# Side-chain replacements in a minibinder against UPF0102 protein H0U67_09535

The starting design was a 65-residue minibinder that laid its first helix across the bacterial UPF0102 protein H0U67_09535, with further contacts from the following loop and the third helix. All structures and outcomes here were computed, and none was tested by experiment.

Target sequence: MSGKVLGDRGEEIAARHLEVQGWTILHRNFRVGHREIDLVVRRDEVVAFVEVKTRAGLGYGHPLEAVTRRKRREIQQVASTWLDRHGHPSDLYRFDAIAVLLPAGGPPVVEHVEDAWRVGF

Starting binder sequence: MLSEKERQFVKKMQRAEILFYGRDGDEEPSPEEIRRFKAQLRREIFEFVRENPSPELLPLFAFLL

This is the structural model for those sequences.
């Protein structure tokens, strides 16, 4: 399974998870130049910028190891643009991470880390 | 629980942080720029707290103090 097919499936699973939890998907793959945010979601006054990382098989690595300092900065830059274009003064913002594990047998496993990092750290 | 006025202040500060750290360009803000930005935020927090005393608000900004 190619990395793109794996990632697309992981993002769909993450989106479904968020919808079940009461979030509304505002954007999928919100892109500015070559940078993007996988999901932008809202629940009440909270807007979350979500990074989705999908793993196949038996990986037990830390869910956030894939969200490097460089990637966090890129997400923050795209979030700043989103804020300028779509933000509302009443919004609260959050940066979340979702790990999706696709084991060879059995259902997907979803780990949602709310408030995974704070801007500037 | 934060009051409505306190919540609006927190949102204003978050917006300022996102815009500052997410600004366009390939380079991160310099240490001097970060220092000035944090000093500005601290001034705004102290002014807000002076006018709106709140035991619940300052802990949210402890990383600046």
């Amino acid at each position: 399974m190619s990395g793109k097919v794996l990632g697309d499936r992981g993002e769909e699973i993450a989106a479904r998870h968020l919808e079940v939890q009461g979030w509304t998907i505002l954007h999928r793959n919100f892109r500015v130049g070559h940078r993007e945010i996988d999901l932008v979601v809202r629940r009440d006054e909270v807007v979350a910028f979500v990074e989705v990382k999908t793993r196949a098989g038996l990986g037990y690595g830390h869910p956030l190891e894939a969200v490097t300092r460089r990637k966090r900065r890129e997400i923050q830059q795209v979030a700043s643009t989103w804020l300028d274009r779509h933000g509302h003064p009443s919004d609260l913002y959050r940066f979340d991470a979702i790990a999706v594990l696709l084991p060879a047998g059995g259902p997907p496993v979803v780990e949602h880390v709310e408030d995974a990092w704070r801007v500037g750290f | 629980m934060l009051s409505e006025k306190e919540r609006q202040f927190v949102k204003k500060m978050q917006r300022a942080e996102i815009l500052f750290y997410g600004r366009d360009g390939d380079e991160e803000p310099s240490p001097e720029e970060i220092r000035r930005f944090k000093a500005q935020l601290r001034r705004e927090i102290f002014e807000f707290v002076r006018e709106n005393p709140s035991p619940e608000l300052l802990p949210l900004f402890a990383f600046l103090l």

At the centre, binder Ile18 sat in a largely nonpolar patch formed by target Ala79, Ser80, Leu83, Tyr93 and Phe95. On either side, binder Gln14 hydrogen-bonded to the backbone of target Tyr93, and binder Tyr21 rested on target Val119 and Gly120. The binder's loop ran alongside target Arg69, Arg73 and Gln77.

## 1. R15L and F63S

Binder Arg15, in the first helix, lay against target Leu83, while binder Phe63, in the third, met target Arg118 and Phe121. Replacing both gave a predicted loss, and the variant had no reliable placement. Serine may have been too small to cover target Phe121, though either replacement could have been responsible.

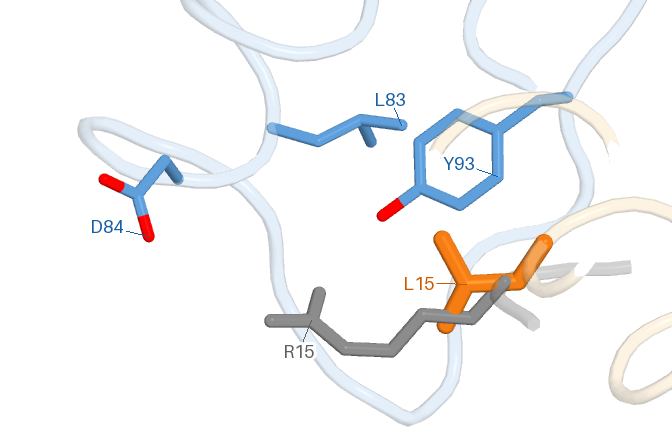
R15L near target Leu83, Asp84 and Tyr93, with the old side chain gray, the new one orange and target residues blue. In every panel, a dashed line is a polar contact in that particular model; the text goes by what most predictions agree on, which may be fewer bonds.

## 2. E17R and I18T

Binder Glu17 formed a salt bridge with target Arg118, and its neighbour Ile18 filled the central patch. The modelled interaction became weaker, with no dependable pose. Arginine would bring like charges together and threonine would offer less nonpolar surface, so both were plausible causes.

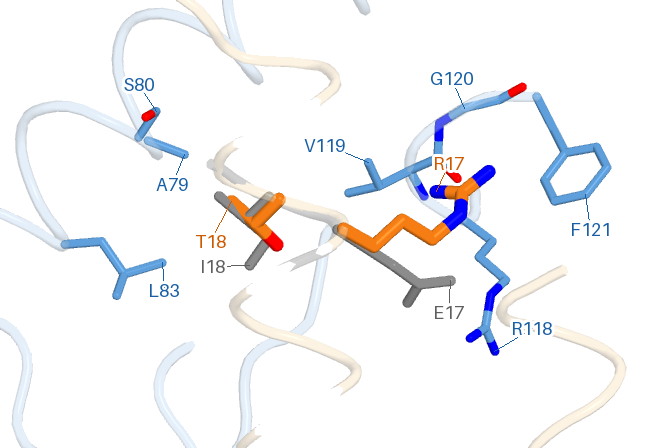
E17R and I18T laid onto the parent's pose, with target Ala79, Ser80, Leu83 and Arg118.

## 3. I18H and G25S

Histidine replaced the binder's central Ile18, and serine replaced loop residue Gly25, whose backbone hydrogen-bonded to target Gln77. The result was a predicted loss and an uncertain pose. A polar ring may have suited the patch poorly, or the loop may have needed glycine's backbone freedom.

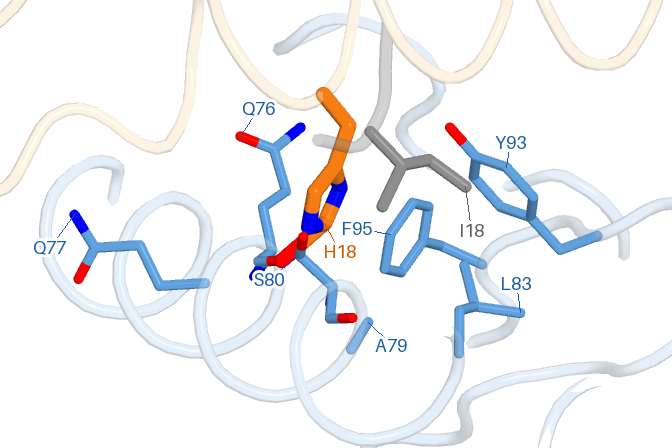
I18H among target Ala79, Ser80, Leu83, Tyr93 and Phe95.

## 4. I18L and G22I

Binder Ile18 became its isomer leucine in the central patch, while Gly22, which grazed target Gln76, Gln77 and Ser80, became isoleucine. The modelled interaction weakened, and no convincing complex emerged. Bulk at position 22 might have held the helix off the target, although leucine's different branching could also have mattered.

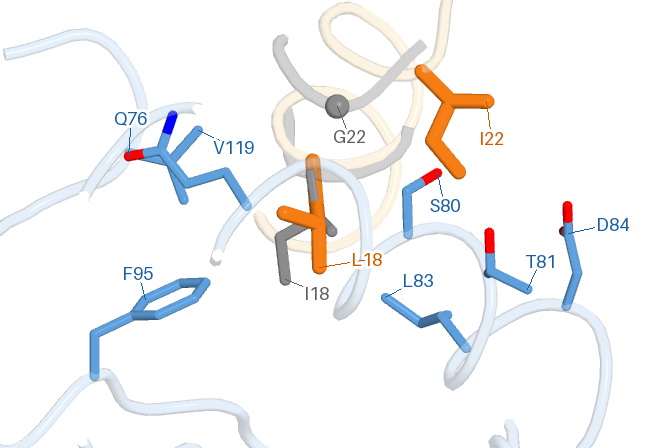
I18L and G22I laid onto the parent's pose, with target Gln76, Ser80, Leu83 and Phe95.

## 5. V10I and K11R

In the first helix, binder Val10 just reached target Leu92. Binder Lys11 formed a salt bridge with target Glu45, hydrogen-bonded to the Ser90 backbone and lay along Ser90, Asp91 and Leu92. The prediction was essentially unchanged, and the parent sequence was kept. Ile10 settled against target Leu92, while Arg11 retained the salt bridge but lost the hydrogen bond, so small effects may have cancelled.

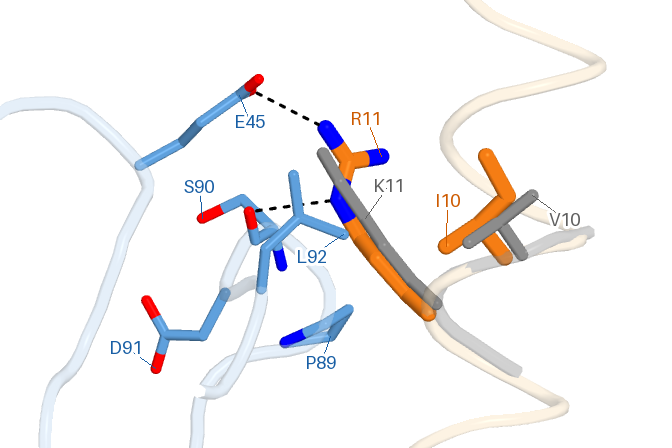
V10I and K11R beside target Glu45, Ser90, Asp91 and Leu92.

## 6. D26W

Asp26, in the binder's loop, hydrogen-bonded through its backbone to target Arg73. Tryptophan here brought a predicted loss and left the binder's placement unresolved. A small acidic residue probably suited this arginine-rich surface better than a bulky neutral ring.

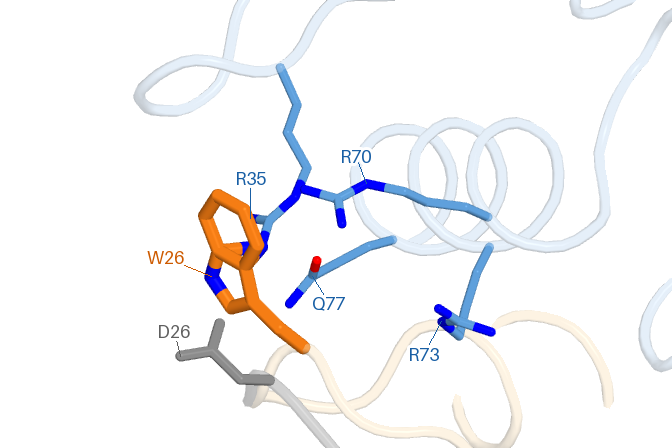
D26W near target Arg35, Arg70, Arg73 and Gln77.

## 7. Q8L and F63Y

Binder Gln8, early in the first helix, brushed target Pro89, and binder Phe63 leaned on target Arg118 and Phe121. The modelled interaction grew stronger, and both replacements entered the parent sequence. Leu8 lightly touched target Pro89 and Ser90, Tyr63 lay against target Phe121, and binder Glu17 lost its salt bridge with target Arg118. These contacts did not explain the gain, and neither replacement could be credited alone.

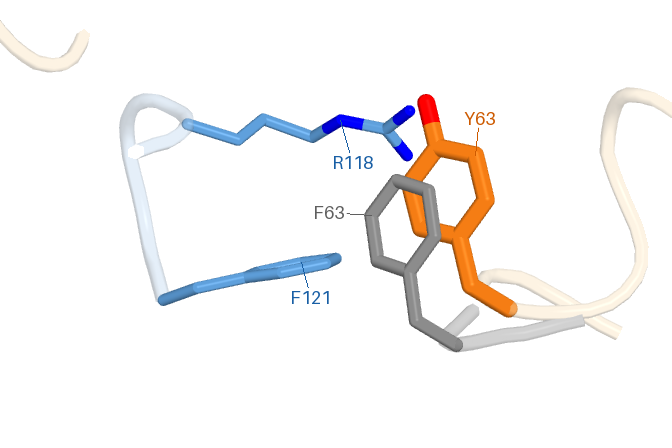
F63Y beside target Arg118 and Phe121.

## 8. Q14I and Y63I

Binder Gln14 touched target Tyr93 and hydrogen-bonded to its backbone, while binder Tyr63 met target Phe121. Isoleucine at both positions produced a predicted loss. The binder adopted a different pose, with Ile14 against target Leu101 and Glu111, and Ile63 by target Arg55 to Gly57, Leu101 and Pro103. Losing the hydrogen bond, the ring or both may have loosened the original arrangement.

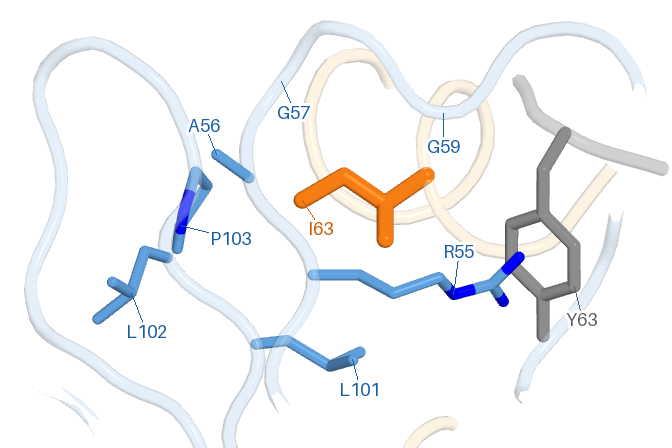
Y63I with the old binder laid onto the new pose, near target Arg55, Ala56, Gly57, Leu101 and Pro103.

## 9. K11V

Binder Lys11 paired with target Glu45 and contacted target Ser90 and Asp91. Valine left the modelled interaction about level and was not adopted. It lay along target Pro89 to Leu92, while binder Arg7 and Leu8 gained contacts with target Ser90, and binder Val10 with target Leu92. These may have offset the missing salt bridge.

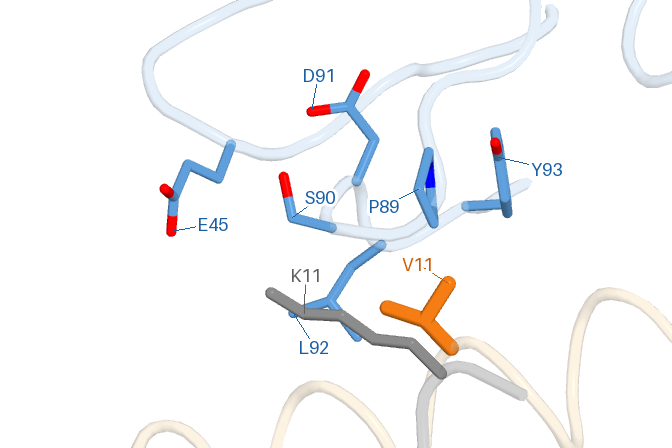
K11V near target Glu45 and Pro89 to Tyr93.

## 10. R15K and L19Y

Binder Arg15 rested on target Leu83, and Leu19, a helical turn along, skimmed target Ser80 and Asp84. A predicted loss followed, without a trustworthy pose. Tyrosine may have crowded the target helix, or lysine may have lacked arginine's reach and flat end group.

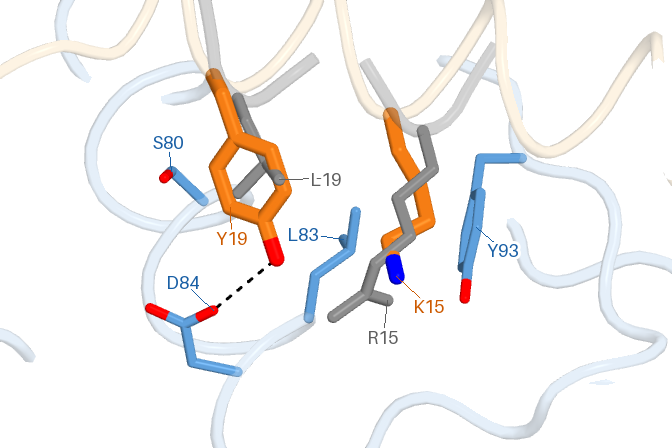
R15K and L19Y opposite target Ser80, Leu83, Asp84 and Tyr93.

## 11. L19T

Binder Leu19, in marginal contact with target Ser80 and Asp84, was replaced alone. Threonine gave a predicted gain and was carried forward. It scarcely touched target Ser80, but binder Arg15 now hydrogen-bonded to the backbone of target Pro89 and lay against target Tyr93. The benefit was probably indirect, with a smaller, more polar residue letting its neighbour fit more closely.

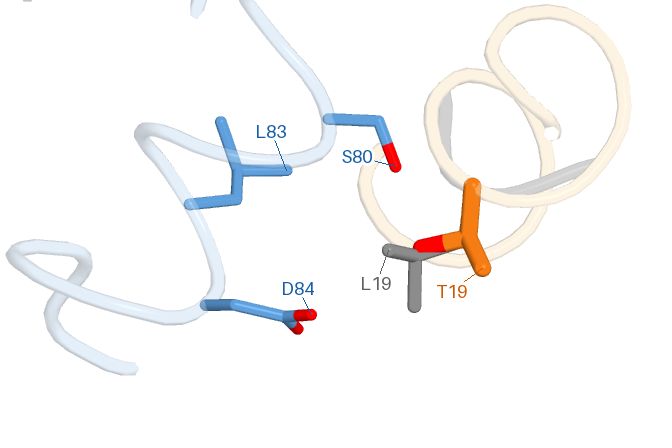
L19T beside target Ser80, Leu83 and Asp84.

## 12. K11A and D24P

Binder Lys11 held its salt bridge to target Glu45 and its contacts along target Ser90 to Leu92, while Asp24 in the binder's loop grazed target Gln77. The modelled interaction strengthened, making this variant the parent sequence. Ala11 touched only target Ser90, and Pro24 remained peripheral. Binder Arg7 and Val10 now met target Leu92, and binder Leu8 met target Ser90, suggesting that a short side chain let the helix sit closer.

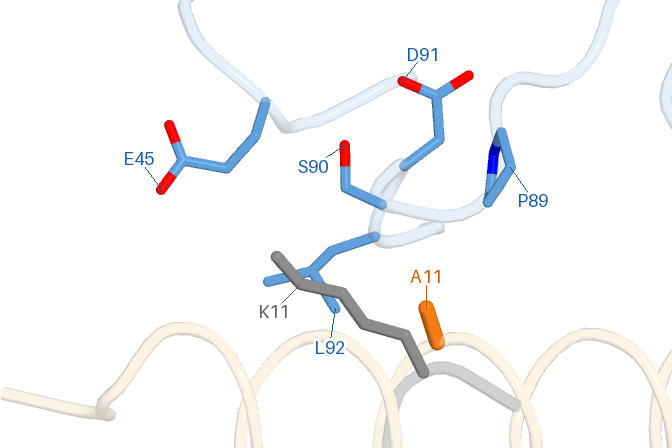
K11A near target Glu45 and Pro89 to Leu92.

## 13. L8I and Y21V

Binder Leu8 lay against target Ser90, and binder Tyr21 covered target Val119 and Gly120. The predicted loss was large. Ile8 had no lasting contact, and Val21 met target Gln76 and Phe121. Despite new contacts elsewhere, the binder's loop lost its Gly25 hydrogen bond to target Gln77 and its salt bridges from Asp26 to target Arg35 and Glu28 to target Arg69. One or both replacements may have shifted the helix and displaced the loop.

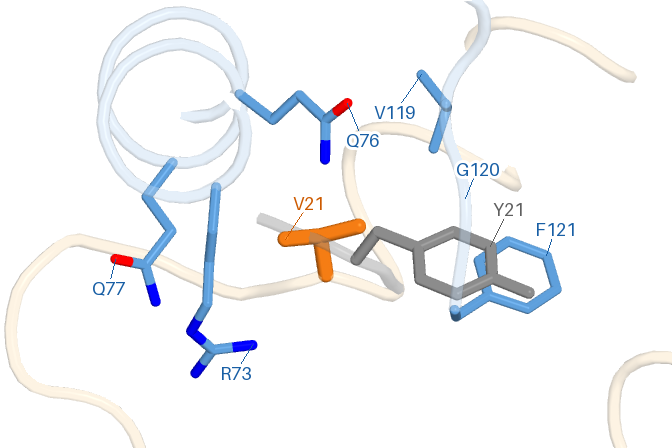
Y21V among target Gln76, Val119, Gly120 and Phe121.

## 14. P24D

Binder Pro24, only just touching target Gln77, was returned to aspartate. The prediction hardly moved, and the parent sequence kept proline. Aspartate made the same faint contact, which pointed to K11A as the source of the predicted gain in variant 12.

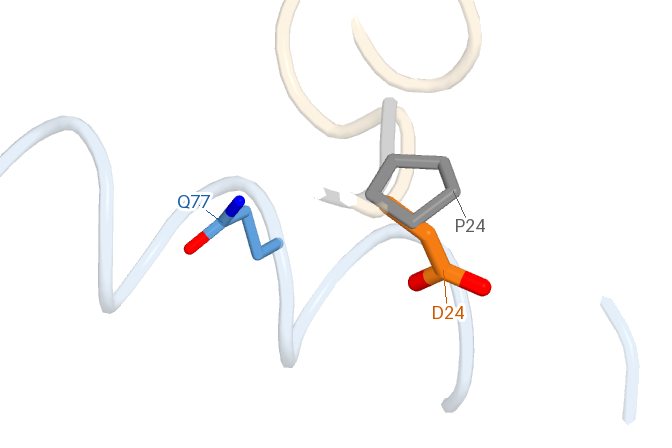
P24D beside target Gln77.

## 15. E27D

Glu27, in the binder's loop, had no persistent contact with the target. Shortening it to aspartate made no appreciable predicted difference, and glutamate stayed. Asp27 also made no stable contact and carried the same charge, which probably explained the tolerance.

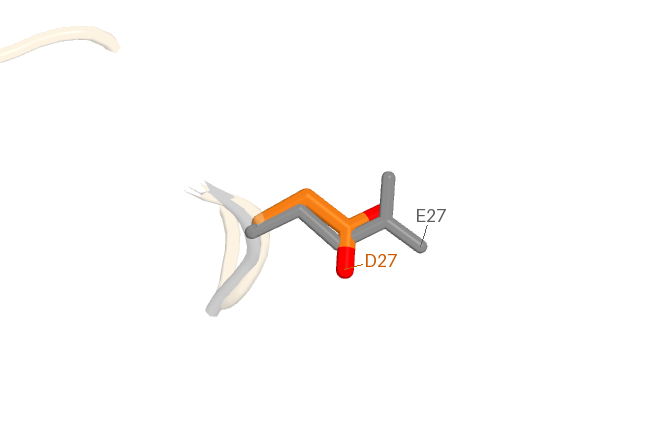
E27D, with no target residue close enough to be drawn.

## 16. A11R and R23K

Binder Ala11 touched target Ser90, and binder Arg23 hydrogen-bonded through its backbone to target Gln77. The modelled interaction became much weaker. Lys23 kept that bond, and Arg11 regained the links to target Glu45 and the Ser90 backbone, but binder Arg7, Leu8 and Val10 lost their packing. Arginine, much like lysine in variant 5, may have propped the helix away. That need not explain the whole loss, since R23K was never tried alone.

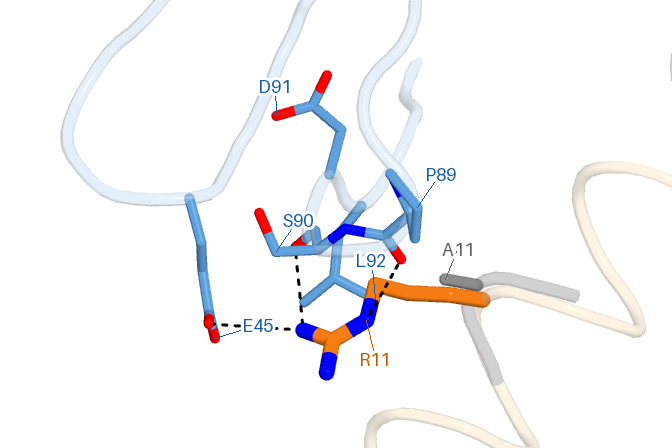
A11R near target Glu45 and Pro89 to Leu92.

## 17. Y21R

Binder Tyr21 lay over target Val119 and Gly120. With arginine there, the modelled interaction was weaker. Arg21 hydrogen-bonded to the backbone of target Gly120 and touched target Phe121, as did binder Phe20 and Ile34, while binder Ile18 reached target Val119. The added contacts did not account for the loss, though an aromatic ring may have suited this nonpolar stretch better than a charged group.

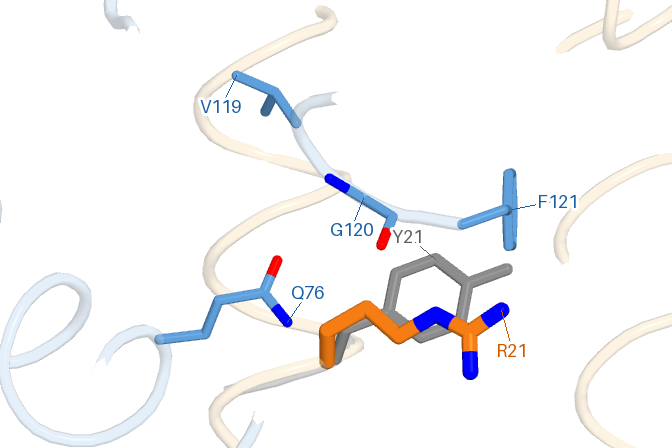
Y21R among target Gln76, Val119, Gly120 and Phe121.

## The resulting design and what the predictions favor

Variant 12 was the best overall, carrying Q8L, K11A, L19T, D24P and F63Y. It showed a large predicted gain over the start and a confidently modelled interface.

Final binder sequence: MLSEKERLFVAKMQRAEITFYGRPGDEEPSPEEIRRFKAQLRREIFEFVRENPSPELLPLFAYLL

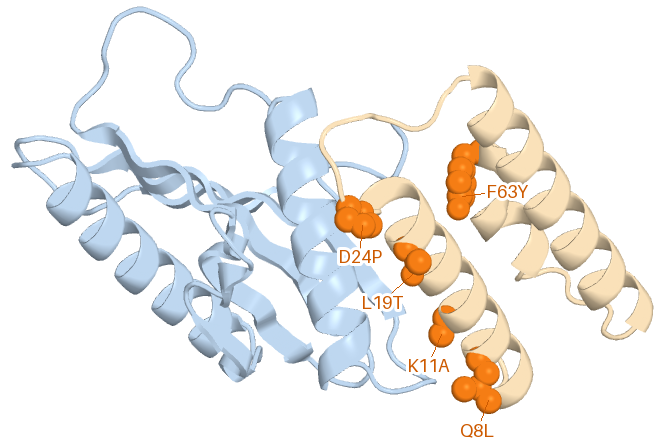
The final complex, with the target pale blue, the binder pale orange and side chains that differ from the start as orange spheres.

The predictions favor a closely seated first helix, with binder Ile18 in the patch around target Leu83, Tyr93 and Phe95. Beside it, binder Gln14 and Arg15 supply hydrogen bonds to the target backbone at Tyr93 and Pro89. Aromatic residues at binder positions 21 and 63 cover target Arg118 to Phe121. Every variant altering position 14, 15 or 18 gave a predicted loss, although each included another replacement.

The clearest predicted gains came from smaller side chains, alanine at binder position 11 and threonine at 19, which appeared to let neighbours engage. In the loop, the models favor keeping the backbone bonds from Arg23 and Gly25 to target Gln77, and acidic residues at 26 and 28 facing target Arg35, Arg69 and Arg73. Binder positions 24 and 27 tolerated the replacements tried.

The predictions argue against a long basic residue at binder position 11 even when it forms a salt bridge, against removing the ring at 21, and against tryptophan at 26. Less certainly, they also disfavor polar residues at 18, added bulk at 19 or 22, and a nonaromatic residue at 63.